The target is the OmpA-like domain-containing protein from Moraxella, and the binder is a nanobody.

Target sequence: MDKSYETESDTLNLTIQFDHDKSHVKSSFQKDLSEVANFLKQHPSTNATIEGHTDSTGAASYNQKLSERRAKAVKHLLIKNHGIEKSRLSTIGHGESQPIATNNTQAGRYKNRRVVVVSQ

Starting nanobody sequence: DVQLVESGGGLVQAGGSLRVSCAASGRTSSIQVMGWFRQAPGKEREFVAAIIWNFGRTYYADSVKGRFTISRDSAKNTVYLQMNSLKPEDTAVYYCAAARNLNSILVYQPDWYDYWGQGTQVTVSS

The two are predicted to dock like this:
């Protein structure tokens, strides 16, 4: 039917949270990743950008690398576990440069430790 | 750019049922999650239920599980909250909310949501 009216959104925008100094994707997000993969399969012309972020704890250069590892971990799971083509997924690490919450509280730092998957 | 309008609130006797609705308009293609929160006098706004727009997965507060059901009608860009077995403690203003970002851990938190309706009063008399 007319799916362009109801679900024509190319706007898949999902956040995955991480523990301090970890780049492992928690099992609680496996269902979320499955849903992302199904969206990408149902929209074969749509690509995704996977953006990694950290809180402000530690050196900025270390956090740049940590954010890159987080983004790559998510990309890896979408390829290996869900069969998404490598060419449809791009990664970027932003280190600590783009906080969405204060780094002065534990709760804010948790919100900053994230990967965002955005469809195009 | 997204507007949310609640309707269907009112007065109902304990044990009764009521359905509230929330119609979304504007740039609705940006919505990833829609949910319901409620606020009783003198209390903080609390999570009631949410639904992932594209996938239909639902979330409920423990206090309403088994009594309330969230659903959506994508053709009308509308989310519903069916409230059964109502109790006086369900009395509150019920707010519709929407978020542009799906976060299955933070879906319960009001500060995660980008858009809010004006609220509709639900009053359950004993």
């Amino acid at each position: 039917m007319d799916k362009s009216y109801e679900t024509e959104s190319d706007t898949l925008n999902l956040t995955i949270q991480f523990d301090h100094d970890k780049s492992h994707v928690k099992s609680s997000f496996q269902k979320d990743l499955s849903e992302v993969a199904n969206f990408l399969k149902q929209h074969p012309s749509t690509n995704a950008t996977i953006e990694g972020h950290t809180d402000s704890t530690g050196a900025a250069s270390y956090n740049q690398k940590l954010s890159e590892r987080r983004a790559k971990a998510v990309k890896h799971l979408l390829i290996k576990n869900h069969g998404i083509e490598k060419s449809r997924l791009s990664t970027i690490g932003h280190g600590e440069s783009q906080p969405i919450a204060t780094n002065n509280t534990q709760a804010g730092r948790y919100k900053n430790r994230r990967v965002v998957v955005v469809s195009q | 750019d997204v507007q949310l309008v609640e309707s269907g609130g009112g007065l109902v006797q304990a044990g009764g049922s009521l359905r509230v609705s929330c119609a979304a308009s504007g740039r609705t293609s940006s919505i990833q999650v829609m949910g319901w929160f409620r606020q009783a006098p003198g209390k903080e706004r609390e999570f009631v239920a949410a639904i992932i727009w594209n996938f239909g997965r639902t979330y409920y507060a423990d206090s309403v599980k088994g009594r309330f059901t969230i659903s959506r009608d994508s053709a009308k860009n509308t989310v519903y909250l069916q409230m059964n077995s109502l109790k006086p403690e369900d009395t509150a203003v019920y707010y519709c909310a929407a978020a542009r970002n799906l976060n299955s851990i933070l879906v319960y938190q009001p500060d995660w949501y980008d858009y809010w309706g004006q609220g509709t009063q639900v009053t359950v008399s004993s």

Every structure and every outcome here is computed: no nanobody on this page has been made or tested, and all effects on binding are predictions. Residues are numbered sequentially along each chain as shown.

## Mutant 1: F55Y

The F55Y substitution is predicted to be severely damaging, so the starting nanobody remains the working design. F55 sits in CDR2, where its ring rests against the target's L12, E35 and F39. In the mutant, Y55 keeps only the contact with the target's E35, while the neighboring binder residue R57 also comes to lie against E35. Tyrosine is phenylalanine with a hydroxyl added, and one possible reading is that this spot has little room for the extra polar group. The contacts alone do not account for so large a drop.

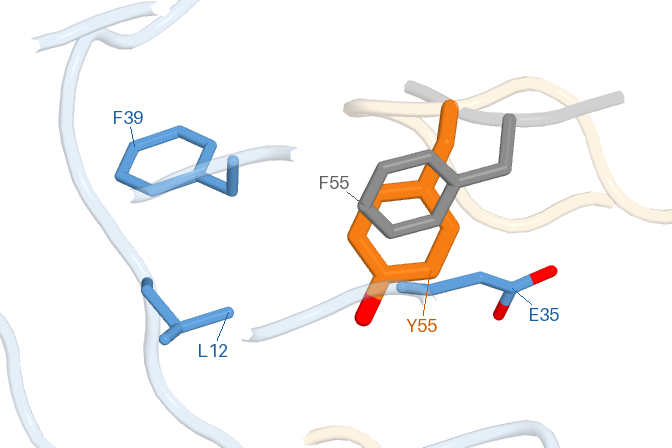
Close-up of F55Y near the target's L12, E35 and F39, with the old side chain in gray, the new one in orange and the target's residues in blue. In every panel, a dashed line is a polar contact in that particular model; the text follows the consensus of the predictions, so the two can differ.

## Mutant 2: S104R

With S104R, predicted affinity is essentially unchanged, and the substitution is not carried forward. S104, in CDR3, hydrogen-bonds to the target's D32. The arginine replaces that bond with a salt bridge to D32 and also lies against the target's F29. Elsewhere, Q32 gains a hydrogen bond to the target's T11 and N54 gains contact with F39, but N101 loses its hydrogen bond to the backbone of N13 and D111 loses its salt bridge with K111. A positive charge suits the acidic D32; the losses elsewhere probably offset that gain.

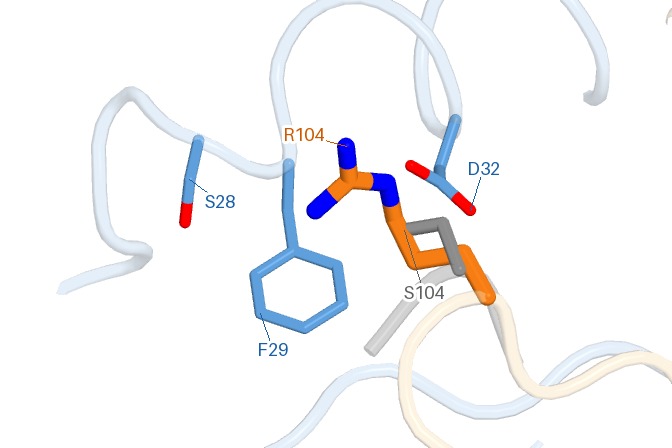
Close-up of S104R near the target's S28, F29 and D32.

## Mutant 3: I105E

The I105E mutant is predicted to bind more tightly, and it becomes the working design. I105 is a CDR3 residue whose only listed contact is with the target's F29. E105 stays against F29 and adds a salt bridge with the target's K26 and hydrogen bonds to S28 and Y110. Q32 also gains a hydrogen bond to the target's T11. The likely reason for the improvement is charge: a greasy side chain has nothing to offer the lysine, whereas a glutamate pairs with it.

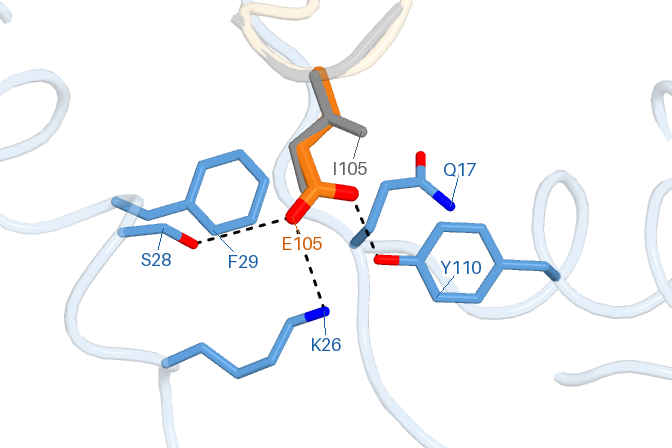
Close-up of I105E near the target's Q17, K26, S28, F29 and Y110.

## Mutant 4: S29R + F55S + L102F

Together, S29R, F55S and L102F are predicted to be advantageous, and all three enter the working design. In CDR1, residue 29 bonds to the target's T11 through its own backbone, and it does so equally as serine or arginine. In CDR2, F55 touches the target's E35 and F39; S55 gives up F39 but hydrogen-bonds to E35. In CDR3, F102 keeps the backbone pairing with N13 and T15 and the contact with L14 that L102 had. E105 loses its hydrogen bond to S28.

The new bond to E35 is the clearest gain, and a small polar side chain plausibly suits that acidic neighbor. Because the three substitutions were made together, none can be credited alone.

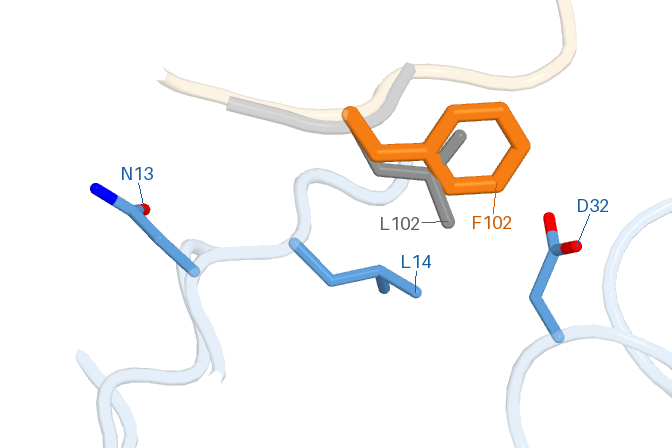
Close-up of L102F near the target's N13, L14 and D32.

## Mutant 5: N54R

The N54R mutant is a poorer predicted binder, and the working design keeps N54. This CDR2 asparagine hydrogen-bonds to the backbone of the target's T11 and touches F39. R54 still touches F39 but bonds to the backbone of S9 instead. Other changes look favorable: R29 gains contact with the target's D10, Q109 gains a hydrogen bond to K111, and R57 no longer sits near the like-charged K31. The contacts therefore do not explain the loss.

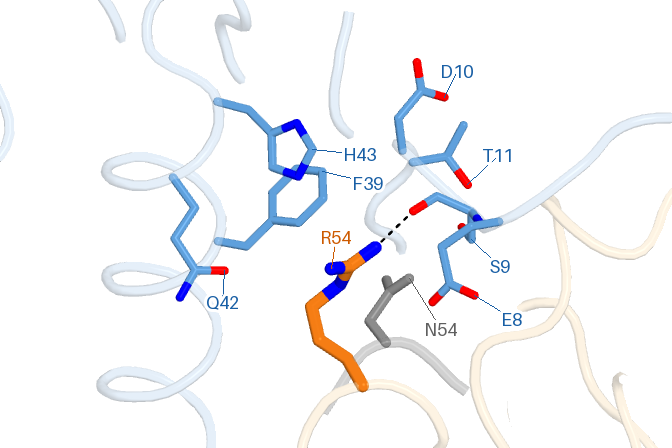
Close-up of N54R near the target's E8, S9, D10, T11, F39, Q42 and H43.

## Mutant 6: R29Y + S104F + L106I

Combining R29Y, S104F and L106I gives a mutant expected to be a far weaker binder, so none of the three is kept. Y29 preserves the backbone hydrogen bond to the target's T11. F104 loses the side-chain hydrogen bond to D32, bonding to it through its backbone instead, and lies against S28 and F29. I106 no longer rests on K111 and has only a faint contact with T15.

N103 and W112 gain some contacts, but S55 loses its contact with E35, and R57 loses both its contact with K31 and its salt bridge with D32. Weaker polar and charged pairing around D32 may be part of the problem, though the individual contributions cannot be separated.

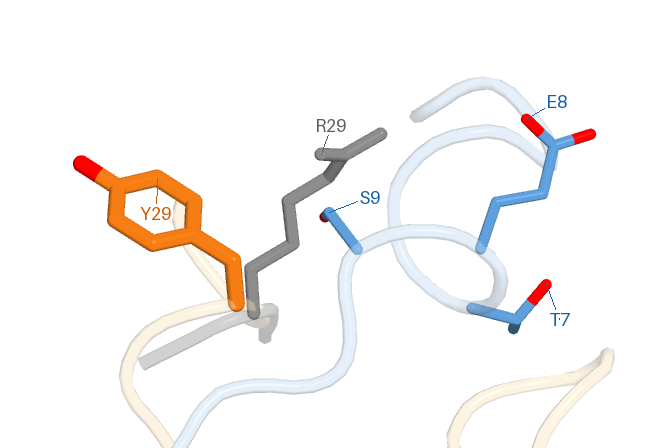
Close-up of R29Y near the target's T7, E8 and S9.

## Mutant 7: Y59L

The Y59L substitution is predicted to be tolerated, with no real change in affinity, and the working design retains Y59. This CDR2 tyrosine only grazes the target's D32, and L59 has no steady contact at all. In CDR3, L106 shifts from the target's K111 to Q17, and W112 loses its contact with I100. A side chain with so little to do at the interface probably has little to lose, which fits the flat result.

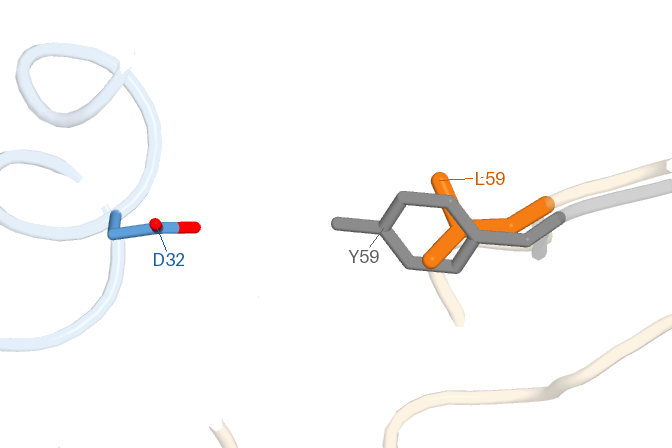
Close-up of Y59L near the target's D32.

## Mutant 8: N54F + R57M + W112L

With N54F, R57M and W112L together, predicted affinity is lower, and the working design does not change. F54 gives up the hydrogen bond to the backbone of the target's T11 but gains broad contact with D10, L12, E35 and F39. M57 still lies against K31 and E35, yet both of R57's salt bridges, with D32 and E35, are gone. L112 loses W112's contact with I100. Nearby, I52 gains contact with E35, while S55 loses its own.

Methionine carries no charge, so the lost pairing with two acidic residues is a likely contributor. The extra contact made by F54 does not make up the difference, but no single substitution can be blamed.

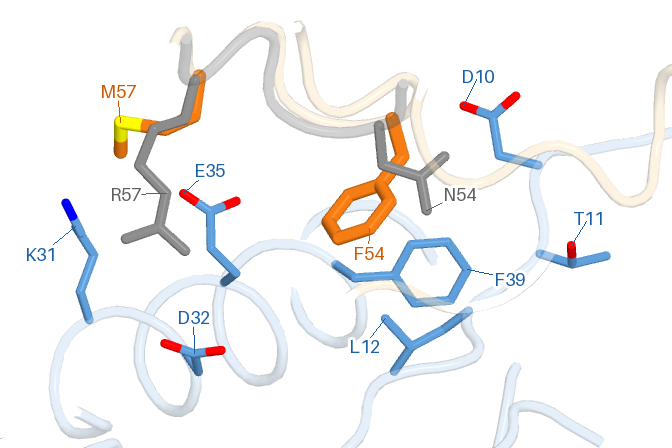
Close-up of N54F and R57M near the target's D10, T11, L12, K31, D32, E35 and F39.

## Mutant 9: N54R + N101S

The pair N54R and N101S is predicted to bind more tightly, and both substitutions join the working design. R54 stays against the target's F39 and hydrogen-bonds to Q42 in place of the backbone of T11. In CDR3, S101 keeps N101's contact with N13 and its hydrogen bonds to N13 and T15, and adds hydrogen bonds to the backbone of both residues.

Around it, F102 gains contact with N13 and D32, and N103 gains a hydrogen bond to the backbone of T15. R100 loses a backbone hydrogen bond to N13, and L106 loses its contact with K111. N54R alone, tried in the same working design, was predicted to be worse, so N101S appears to make the difference in this pairing. Its small, polar side chain may fit closely along the target's strand. Whether it would help without R54 is untested.

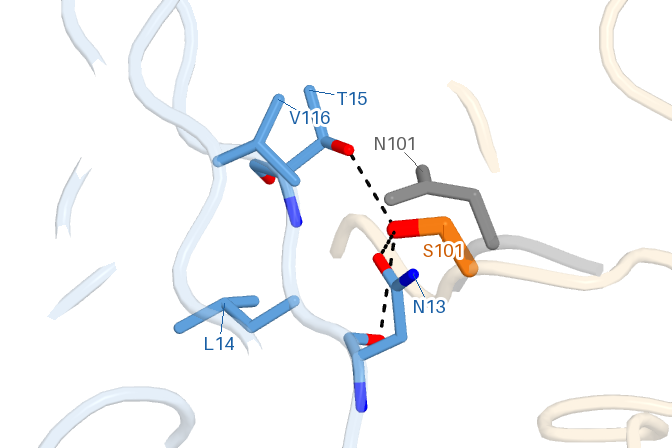
Close-up of N101S near the target's N13, L14, T15 and V116.

## Mutant 10: E105W

The E105W mutant is expected to be a much weaker binder, and E105 stays in the working design. Tryptophan lies against the target's K26, F29 and Y110 and keeps a hydrogen bond to S28, but it loses the salt bridge with K26 and the hydrogen bond to Y110. Neighboring CDR3 residues shift too: F102 loses contact with N13, N103 trades F29 for Q17, and S104 loses its backbone hydrogen bond to D32. A large aromatic ring can cover the lysine but cannot neutralize its charge, which probably explains much of the damage.

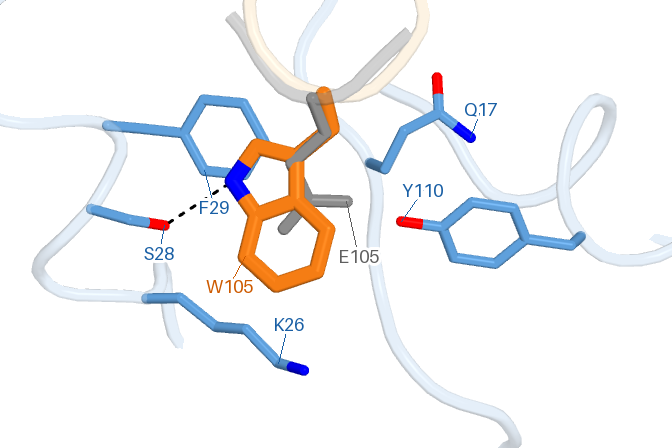
Close-up of E105W near the target's Q17, K26, S28, F29 and Y110.

## Mutant 11: R29Q

R29Q is predicted to be neutral, and the working design keeps R29. In the current model this CDR1 arginine lies against the target's E8 and S9. Q29 makes only slight contact with T7 and T11, and N103 loses its contact with T15. Losing the arginine's positive charge near E8 has no clear predicted cost, which suggests that this contact contributes little.

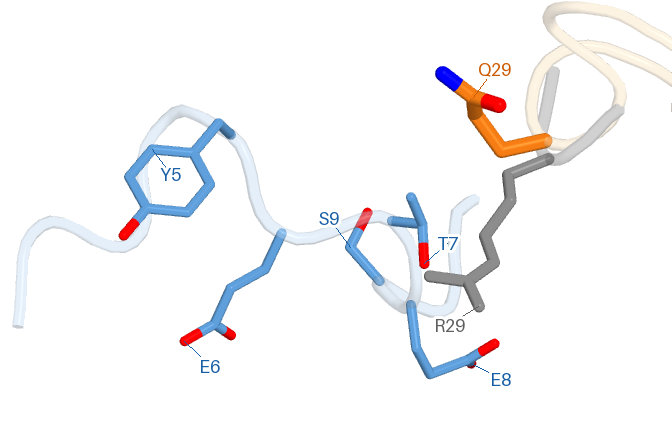
Close-up of R29Q near the target's Y5, E6, T7, E8 and S9.

## Mutant 12: R27T

For R27T, predicted affinity stays about the same, and the substitution is not adopted. R27, also in CDR1, just brushes the target's E8, while the shorter T27 has no steady contact. The arginine's charge is evidently not engaged in a firm pairing, so its removal plausibly matters little.

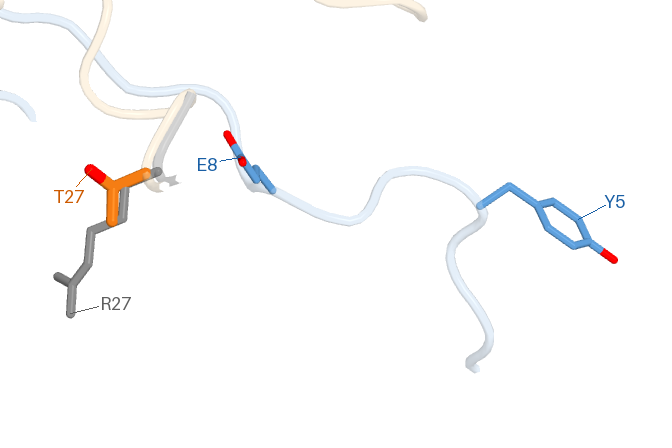
Close-up of R27T near the target's Y5 and E8.

## Mutant 13: R29L

The R29L mutant is predicted to bind about as well as the working design, which remains unchanged. L29 keeps contact with the target's E8, loses S9 and forms a backbone hydrogen bond to T11. E105 also gains contact with S28. As with glutamine, replacing the charged side chain leaves the prediction flat, so position 29 does not appear to depend on arginine.

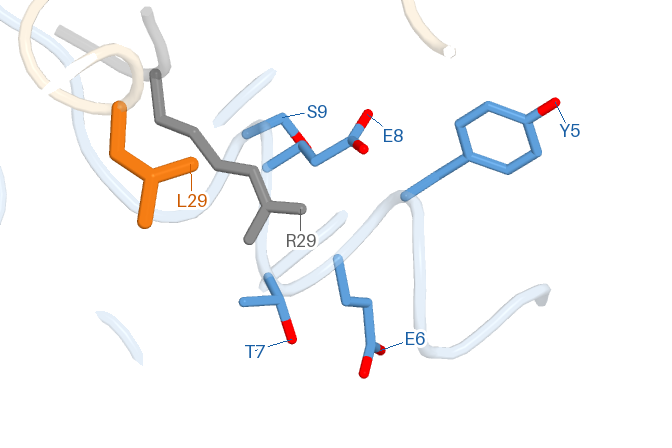
Close-up of R29L near the target's Y5, E6, T7, E8 and S9.

## Mutant 14: Y59F + R100H + S104L

The combination of Y59F, R100H and S104L is predicted to be highly damaging, and none of it is carried forward. F59 loses Y59's faint contact with the target's D32, and H100 touches N13 as lightly as R100 did. The larger change is at position 104: serine bonds to D32 through both its side chain and its backbone, and leucine loses both bonds while settling against S28 and F29. F102 also loses contact with N13, and N103 with F29.

A greasy side chain cannot satisfy an acidic partner, so S104L is a reasonable suspect. The grouped substitutions do not prove it.

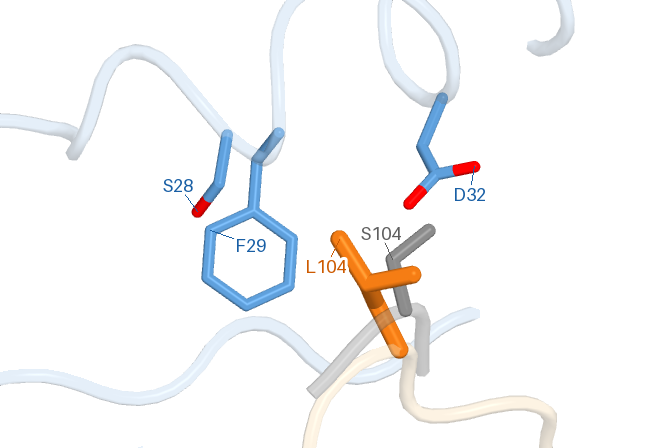
Close-up of S104L near the target's S28, F29 and D32.

## Mutant 15: S101N + F102Y

S101N and F102Y together make a poorer predicted binder, and the working design keeps S101 and F102. N101 retains its contacts with the target's N13 but loses the hydrogen bond to the backbone of T15. Y102 gains a hydrogen bond to D32 and loses contact with N13, while its backbone pairing with N13 and T15 survives.

Nearby, N103 loses its hydrogen bond to the backbone of T15 and its contact with F29, and S104 loses its backbone bond to D32. R100 and W112 each gain a contact. The bulkier asparagine may disturb this closely packed stretch, but the effects of the two substitutions cannot be separated.

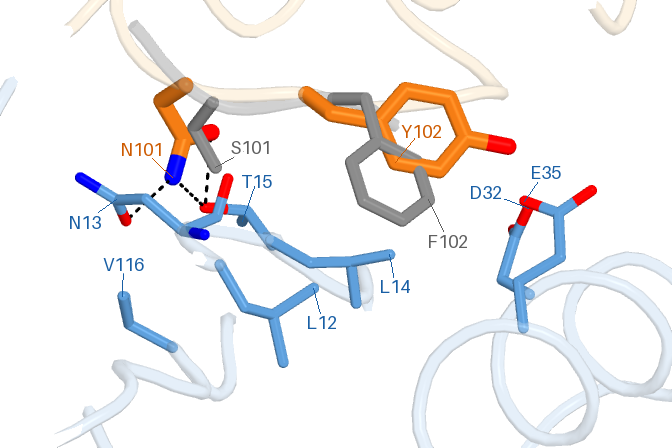
Close-up of S101N and F102Y near the target's N13, L14, T15 and D32.

## Mutant 16: R27Y

The R27Y substitution is predicted to be tolerated without improving affinity, so R27 remains. Y27 exchanges the arginine's slight touch on the target's E8 for contact with Y5. Two aromatic side chains can pair well, but here the added contact appears to be worth little.

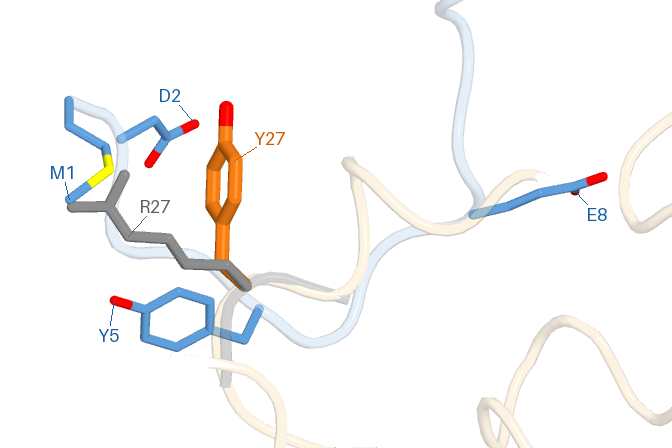
Close-up of R27Y near the target's Y5 and E8.

## Mutant 17: R100Y + S101T + Q109S

Joining R100Y, S101T and Q109S is predicted to weaken binding, and the working design stands. Y100 touches the target's N13 as lightly as R100 did. T101 preserves every listed contact of S101 with N13 and T15, and S109 loses only Q109's faint touch on K111. These contacts do not explain the loss. Threonine's extra bulk at position 101 is one possibility, but the grouping leaves it open.

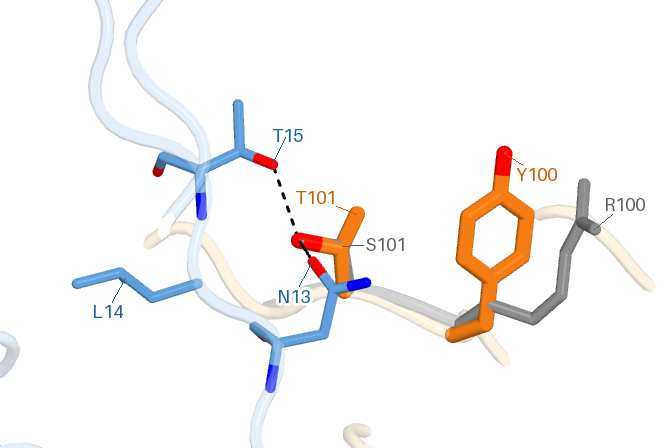
Close-up of R100Y and S101T near the target's N13, L14 and T15.

## The best design and what this target wants

The best design overall is the N54R + N101S mutant, built on the earlier substitutions I105E, S29R, F55S and L102F. It is predicted to bind far more tightly than the starting nanobody.

Final nanobody sequence: DVQLVESGGGLVQAGGSLRVSCAASGRTRSIQVMGWFRQAPGKEREFVAAIIWRSGRTYYADSVKGRFTISRDSAKNTVYLQMNSLKPEDTAVYYCAAARSFNSELVYQPDWYDYWGQGTQVTVSS

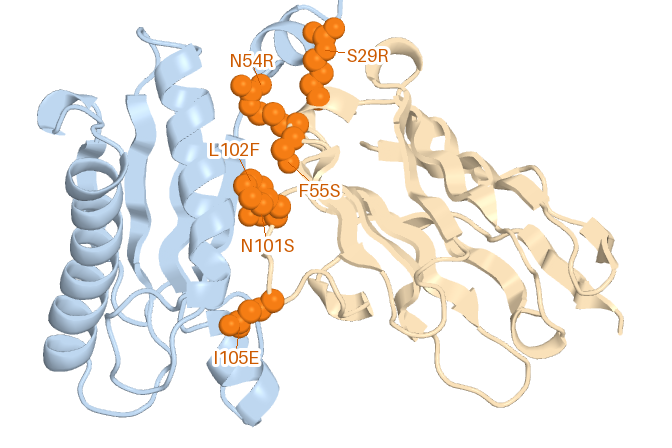
The whole final complex, with the target in pale blue, the nanobody in pale orange and the side chains that differ from the start shown as orange spheres.

The predictions favor a CDR3 that runs along the target's N13–T15 strand while placing matched charges and polar groups on either side. Position 105 gives the clearest lesson: glutamate, facing the target's K26, is favored over both isoleucine and tryptophan. At 104, the side chain should answer the acidic D32. Serine does so, and arginine is tolerated; phenylalanine and leucine appear only in strongly damaging combinations, so greasy residues there are best avoided, with some doubt.

At 101, the predictions favor a small serine that hydrogen-bonds to N13 and T15. Asparagine and threonine both appear in losing combinations, though neither was isolated in that setting. Phenylalanine at 102 belongs to the best design, but its own contribution is unproven.

In CDR2, R57 is worth keeping for its salt bridges with the target's D32 and E35, although its only replacement was tested alongside others. Serine at 55 is compatible with improvement and tyrosine is strongly disfavored. Arginine at 54 depends on context, since it helps only alongside S101.

The CDR1 edge is more forgiving. Position 27 accepts arginine, threonine or tyrosine, and position 29 accepts arginine, glutamine or leucine, with little predicted change. Effort is better spent on the CDR3 center and its charged partners, and added contact should not be bought by giving up a salt bridge.